Researcher: This site mixes greasy helical patches with charged side chains and exposed backbone, so a binder has to cover nonpolar surface without stranding polar groups away from water. The target is a HEPN AbiU2-like domain-containing protein from Alphaproteobacteria, and the binder is a nanobody.

Target: MSESYPLTFNDEDLRLYEKLDAAARDLHDSMAYGAFIMKKGWKAKPWSRGSIYLQQSAFVTSMIVSYVRAFSTSFGWPKLPPAYVDAFDETEKALHERIVTQRNQLYAHTDSVSYPVKPWASEIHSDIIQFRVLELPYDDILKLAEMCRKIVHLCKVDQKAIKDRYL

Starting nanobody: QLQLVESGGGLVQAGGSLRLSCTASGSTVKMGWFRQGPGKEREFVASIHVDFGTTYYVDSVKGRFTISRDNAKNTLYLQMNSLKSEDTAVYYCAAKILVITENFQHWGKGTRVTVSS

Here is the predicted structure of the unmutated complex.
Amino acid sequence: MSESYPLTFNDEDLRLYEKLDAAARDLHDSMAYGAFIMKKGWKAKPWSRGSIYLQQSAFVTSMIVSYVRAFSTSFGWPKLPPAYVDAFDETEKALHERIVTQRNQLYAHTDSVSYPVKPWASEIHSDIIQFRVLELPYDDILKLAEMCRKIVHLCKVDQKAIKDRYL
Amino acid sequence: QLQLVESGGGLVQAGGSLRLSCTASGSTVKMGWFRQGPGKEREFVASIHVDFGTTYYVDSVKGRFTISRDNAKNTLYLQMNSLKSEDTAVYYCAAKILVITENFQHWGKGTRVTVSS
């Protein structure tokens, strides 16, 4: 029997609970994008023929954006504070910072070092086309998924602690 | 209310070792040690994440101090080796019950460590 049992949180606890739920959803989305990339086995380069690089790039971008969204303010939604990153070891922290940097580079002005112009073998494409190189090795995709699982677990721990105050 | 009770402080000669203990009365998500030396502000020493065991140390104690936790006894430890006179301080156990908060919310009363030369 699937029945909801209403709990009436005070406003502060409800806001925290919803905040944790939103962050967990963002992290689940990031994991889903990463899993899809791994399942497809995409290893396309910017100069690869066909649409594979475009599909790969869209999913890598979605994976990165979804991850960072859990830690940033969007439309007044609260973000997970630095305290959640404290669960990470040194290598996980380094990847976290690299992902944040990559996401920030999506919105920054392009420089020639970060976004090199590459010649295309296609007659349809221009040699001046600037690519945003968002690549993550498969080992890092796997590590990011583990990091997401750690943070989702901690979100659930805090949600449980909030609920326990009302039971 | 979460209670933290430290023990194990004392007088020890430089180069010696001491083990501090802190027993928590309830569930925590992160625990740590802070210290306050004579005429100094309280400073972070070490912390451990309860669920994942991730540890952090201030640079001055890396390689000499080891933080650990016995989950069954709900007890935090700080093994202090190669003690120096500058380690002389009151050591405070600290804990968080929610990960989302930035600061430690619960503190013990402290245990004094004196390192003599």

Modeller: Every structure and binding effect here is computed from modelled interfaces, not measured. Numbering runs sequentially along each chain, with no antibody scheme.

Researcher: With the starting nanobody as the current lead, what do V99→H and I100→L do?

Modeller: Predicted binding is about unchanged, so the lead stays. Like valine, H99 rests against the target's Y84, L154 and D158, while L100 keeps isoleucine's partners and adds target L16. Both positions still hydrogen-bond to target D158 through their backbone, which may explain the tolerance.

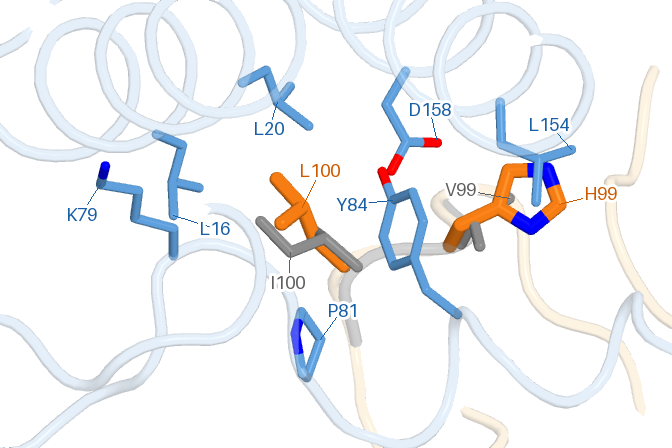
V99→H and I100→L near target L16, Y84 and D158, with old side chains gray, new ones orange and target residues blue. In every panel, a dashed line is a polar contact in that particular model; the text follows the consensus of the predictions, so the two can differ.

Researcher: And V99→I alone?

Modeller: That is expected to hurt. Valine fits against target Y84, L154 and D158, but the isoleucine variant cannot be placed reliably. Size alone is an unconvincing explanation, since the variant carrying histidine holds level.

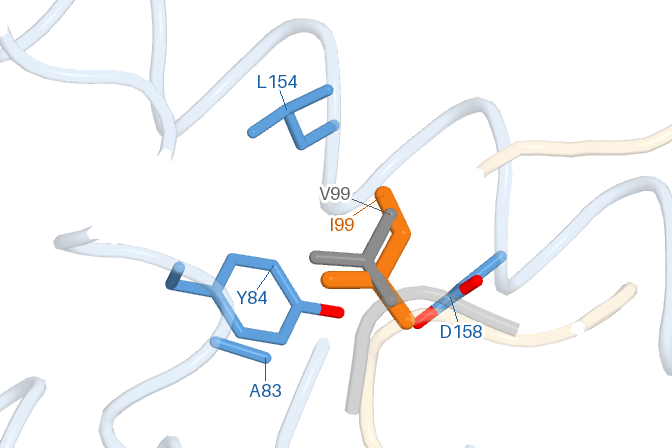
V99→I beside target A83, Y84, L154 and D158.

Researcher: What about L98→Y with V99→N?

Modeller: It is a far poorer predicted binder, with no dependable binding geometry. Both original residues lie against target D158, and valine also covers target Y84 and L154. Added bulk or a polar amide could disturb that packing, but their effects are inseparable here.

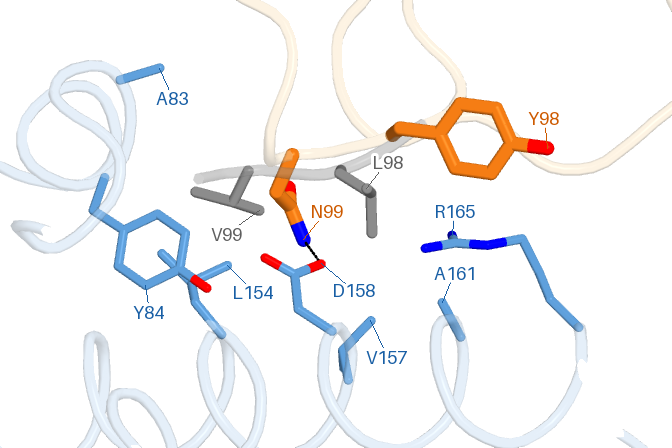
L98→Y and V99→N near target Y84, L154, D158 and R165.

Researcher: How does V99→T fare?

Modeller: It is expected to make little difference, and valine stays. Threonine, similar in shape, keeps target Y84 and the backbone bond to D158, trading packing against L154 and D158 for A83. Binder L98 also reaches target I162, and binder I100 gains a backbone hydrogen bond to target Y84, so gains may offset losses.

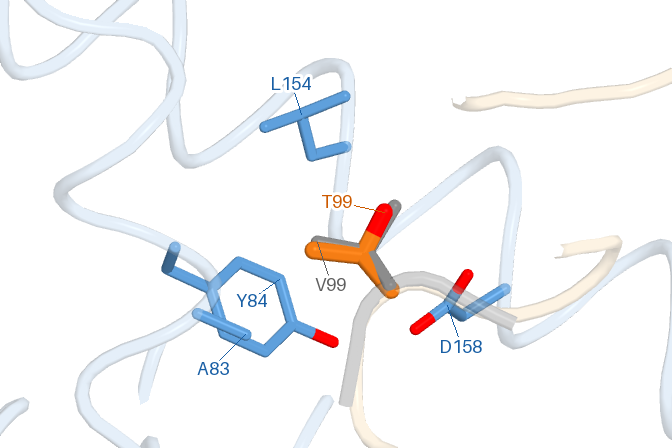
V99→T among target A83, Y84, L154 and D158.

Researcher: What happens with V29→E and E102→D?

Modeller: Together they are expected to hurt badly, leaving the binding mode uncertain. Binder V29 only grazes target V157, and binder E102 skims target P81, P82 and A83. Such faint contacts don't explain the loss.

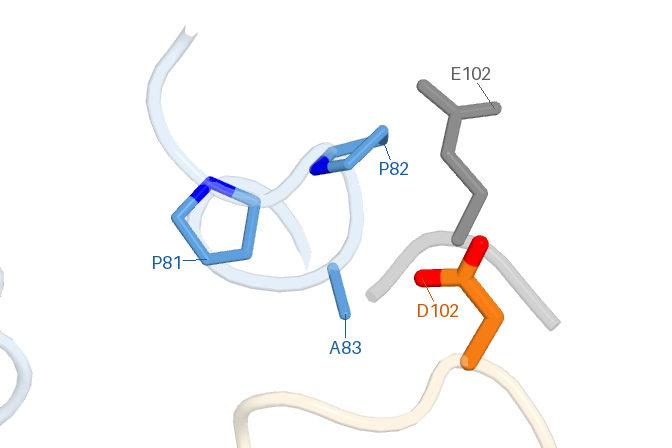
E102→D near target P81, P82 and A83.

Researcher: And K96→E with T101→L?

Modeller: This variant is a much poorer predicted binder and has no reliable placement. Both original residues merely brush target A83. Reversing a charge or replacing a small polar side chain might disturb the binder's loop, though neither mutation can be singled out.

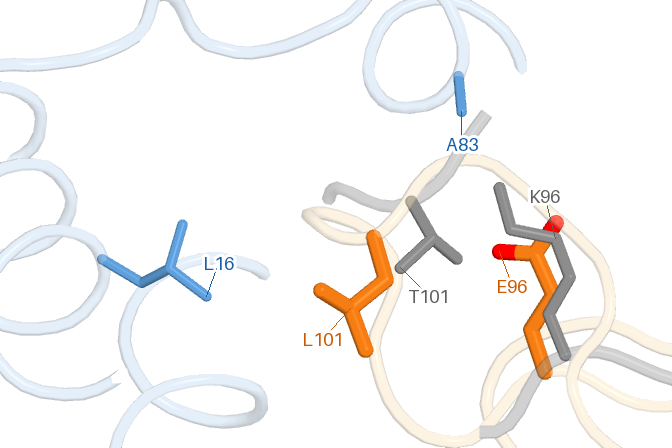
K96→E and T101→L with target L16 and A83.

Researcher: What does Y56→F do?

Modeller: Removing that hydroxyl is expected to hurt. Tyrosine hydrogen-bonds to target K93 and the backbone of target D86 and F88, while lying against D86 and K93. Phenylalanine retains only a glancing contact with K93, suggesting that the hydroxyl holds the ring in place.

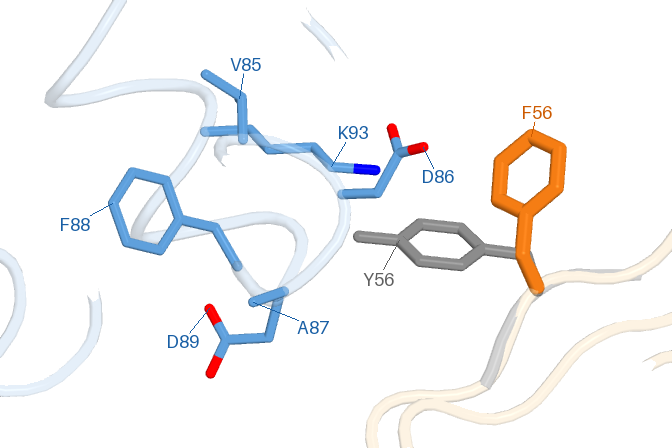
Y56→F beside target D86, F88 and K93.

Researcher: What about F52→D with E102→N?

Modeller: The result is a far poorer predicted binder whose position is unresolved. Binder F52 covers target A87, K150, H153 and L154, whereas binder E102 is peripheral. Burying a charge in place of an aromatic ring is plausibly costly, but either mutation could contribute.

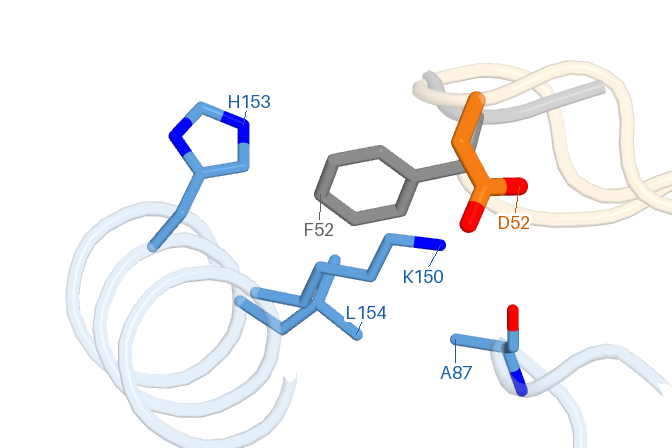
F52→D laid onto the current lead's pose, near target A87, K150, H153 and L154.

Researcher: And T54→G?

Modeller: It is expected to hurt greatly. Threonine sits against target A87 and hydrogen-bonds to its backbone. The glycine variant has no trustworthy docking arrangement, perhaps because it removes the side chain and loosens the loop.

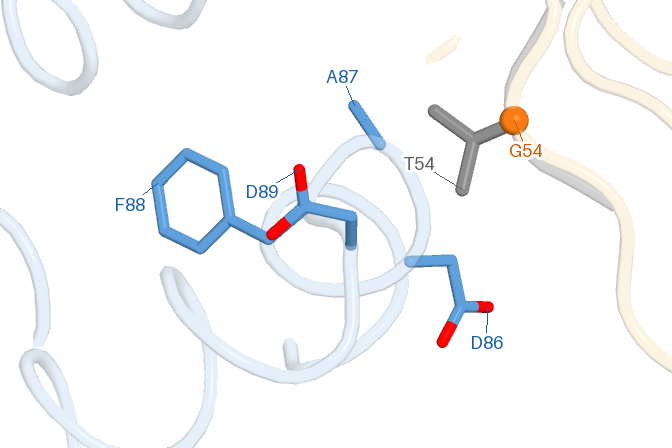
T54→G laid onto the current lead's pose, beside target D86, A87, F88 and D89.

Researcher: How do D51→S and T54→A compare with the lead?

Modeller: They give a much poorer predicted binder, again without a clear binding mode. The mutations remove the carboxylate that bonds to target H153 and trim the side chain against target A87. Either loss could matter.

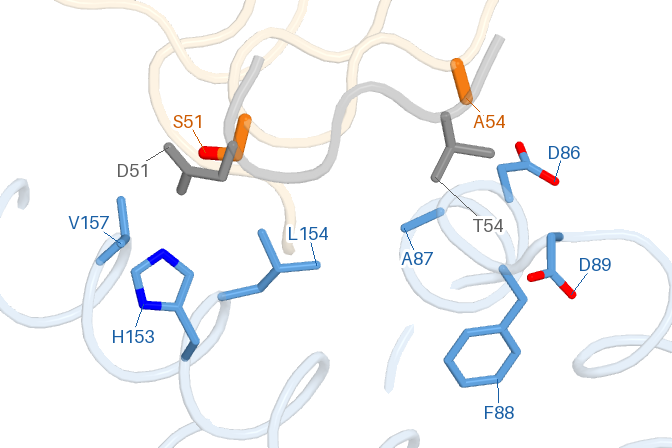
D51→S and T54→A near target A87, F88 and H153.

Researcher: What about D51→T with I100→Y?

Modeller: This is a better predicted binder and becomes the current lead. T51 loses the hydrogen bond to target H153. Y100 keeps target P81, Y84 and the backbone bond to D158, exchanges L20 for L16, and hydrogen-bonds to target K19. A ring with a polar tip seems suited to that patch, although this pair doesn't isolate its effect.

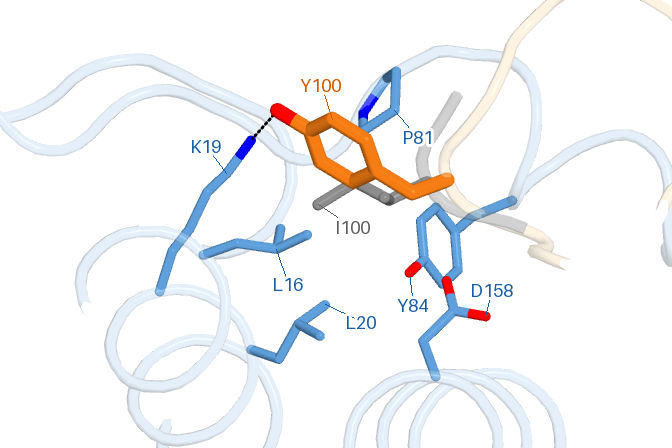
I100→Y among target L16, K19, L20, P81, Y84 and D158.

Researcher: On that lead, what does L98→S do?

Modeller: It is expected to hurt severely. Leucine leans against target D158, and with serine the complex is poorly defined. Nonpolar bulk may support the loop here, even beside an acidic residue.

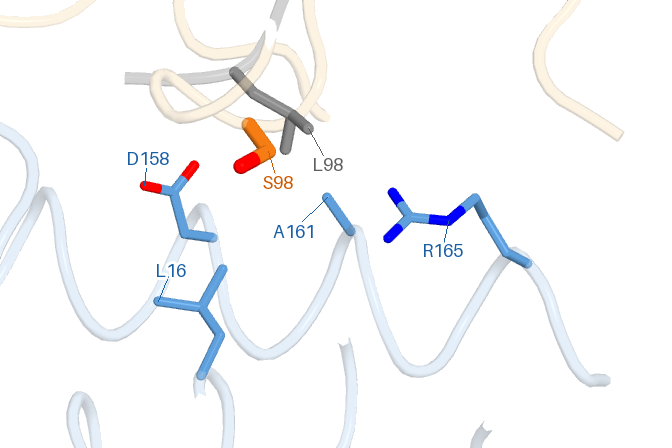
L98→S near target D158, A161 and R165.

Researcher: And K96→D?

Modeller: That makes a far poorer predicted binder, with no settled placement. Lysine scarcely meets target A83, so direct contacts offer no explanation. Both variants with an acid here fare badly, which suggests a role in charge balance or loop shape.

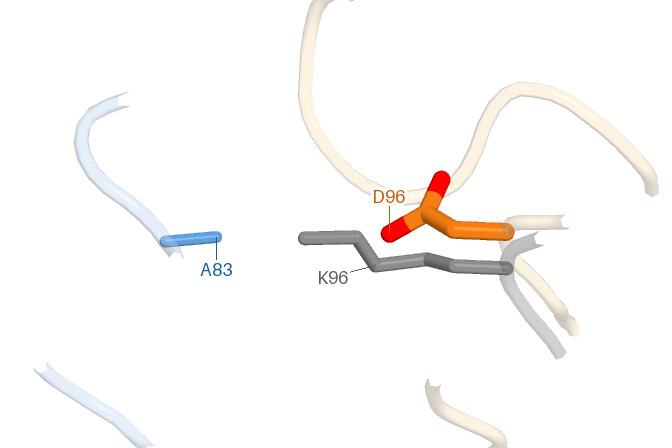
K96→D beside target A83.

Researcher: How does T54→I fare?

Modeller: It is expected to help and joins the current lead. Isoleucine gives up the hydrogen bond to target A87's backbone but spreads its packing from A87 to F88 and D89. The broader nonpolar contact apparently outweighs the lost bond.

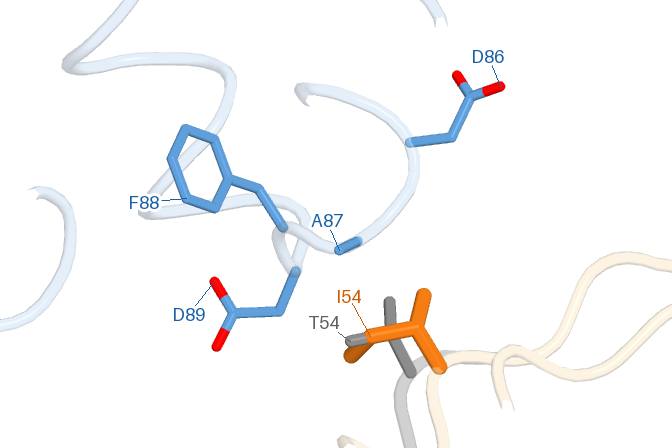
T54→I beside target A87, F88 and D89.

Researcher: What does Y100→I do in this setting?

Modeller: The reversal is expected to hurt substantially, so tyrosine stays. Isoleucine keeps target P81, Y84 and the backbone bond to D158, but meets L20 instead of L16. Binder I54 also loses target F88. This single mutation supports tyrosine's value, perhaps in seating the whole interface.

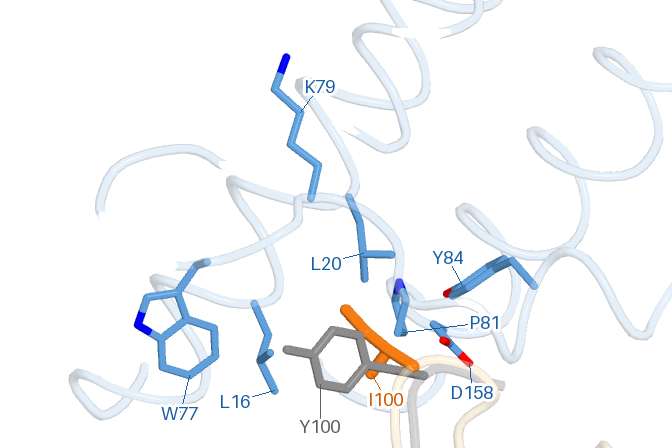
Y100→I among target L16, L20, P81, Y84 and D158.

Researcher: And I54→Y?

Modeller: It is a much poorer predicted binder. Tyrosine still contacts target A87, F88 and D89 and adds a hydrogen bond to target K150, so the contacts don't account for the drop. The larger ring may fit awkwardly.

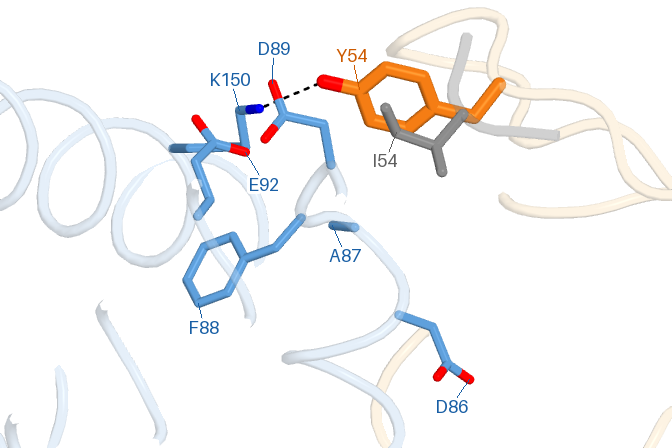
I54→Y near target A87, F88, D89 and K150.

Researcher: What about T51→D?

Modeller: Restoring aspartate is expected to help, and it is carried forward. Threonine only skims target H153 and L154, whereas aspartate regains the hydrogen bond to H153, probably because its carboxylate is a better-placed acceptor. The earlier paired gain thus seems to come despite D51→T.

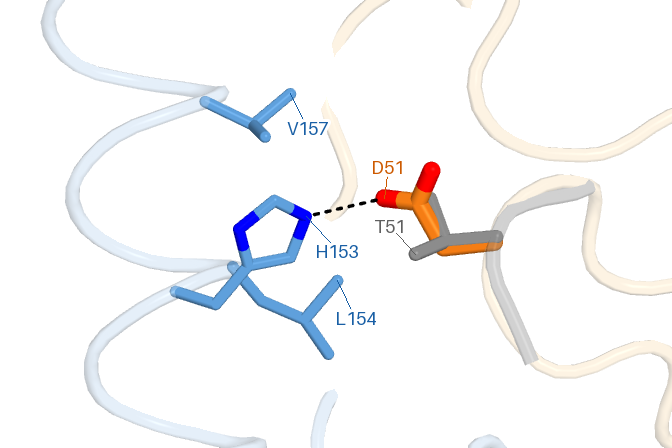
T51→D beside target H153, L154 and V157.

Researcher: And Y100→I with N103→G?

Modeller: That variant is a poorer predicted binder. Isoleucine keeps target L16, P81, Y84 and D158 and adds L20, while binder V99 gains target A83. However, the packing and hydrogen bond with target K19 disappear, a plausible cause. Binder position 103 has no consistent target contact either way, though glycine could act indirectly.

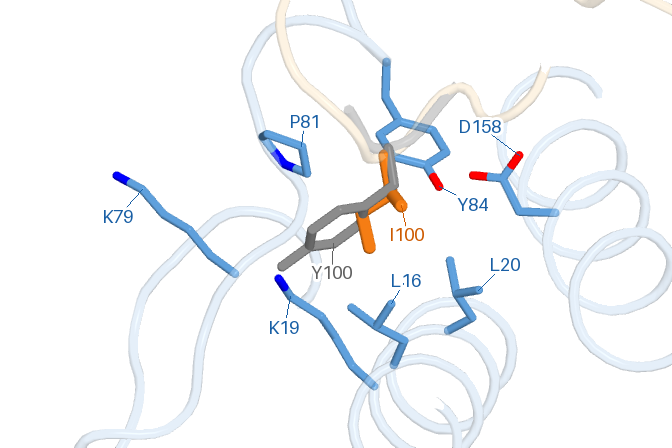
Y100→I near target L16, K19, L20, P81 and Y84.

Researcher: Which design comes out best overall?

Modeller: The lead carrying T54→I and I100→Y, with D51 as in the start. It is a far better predicted binder than the starting nanobody, and its modelled interface is moderately confident.

Final sequence: QLQLVESGGGLVQAGGSLRLSCTASGSTVKMGWFRQGPGKEREFVASIHVDFGITYYVDSVKGRFTISRDNAKNTLYLQMNSLKSEDTAVYYCAAKILVYTENFQHWGKGTRVTVSS

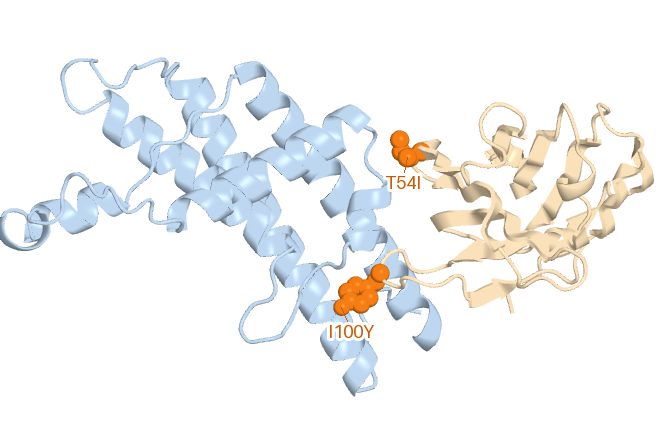
The final complex, with the target pale blue, the binder pale orange and the changed side chains, I54 and Y100, as orange spheres.

Researcher: So what does this target want from a binder?

Modeller: The predictions favor nonpolar packing with well-placed hydrogen bonds. At binder position 100 they favor tyrosine, which covers target L16, P81 and Y84 and bonds to K19. The backbone at binder 99 and 100 engages target D158, with leucine at 98 and valine or threonine at 99. Histidine at 99 is also tolerated alongside L100.

Elsewhere on the binder, they favor aspartate at 51 for target H153, phenylalanine at 52 against target K150 and L154, isoleucine at 54 along target A87 to D89, and tyrosine at 56 for target K93 and the D86 backbone.

They argue against glycine or tyrosine at binder 54, losing the hydroxyl at 56, an acid at 96, serine at 98, and isoleucine at 99 or 100. The case against aspartate at 52 is less certain, because it rests on a paired mutation.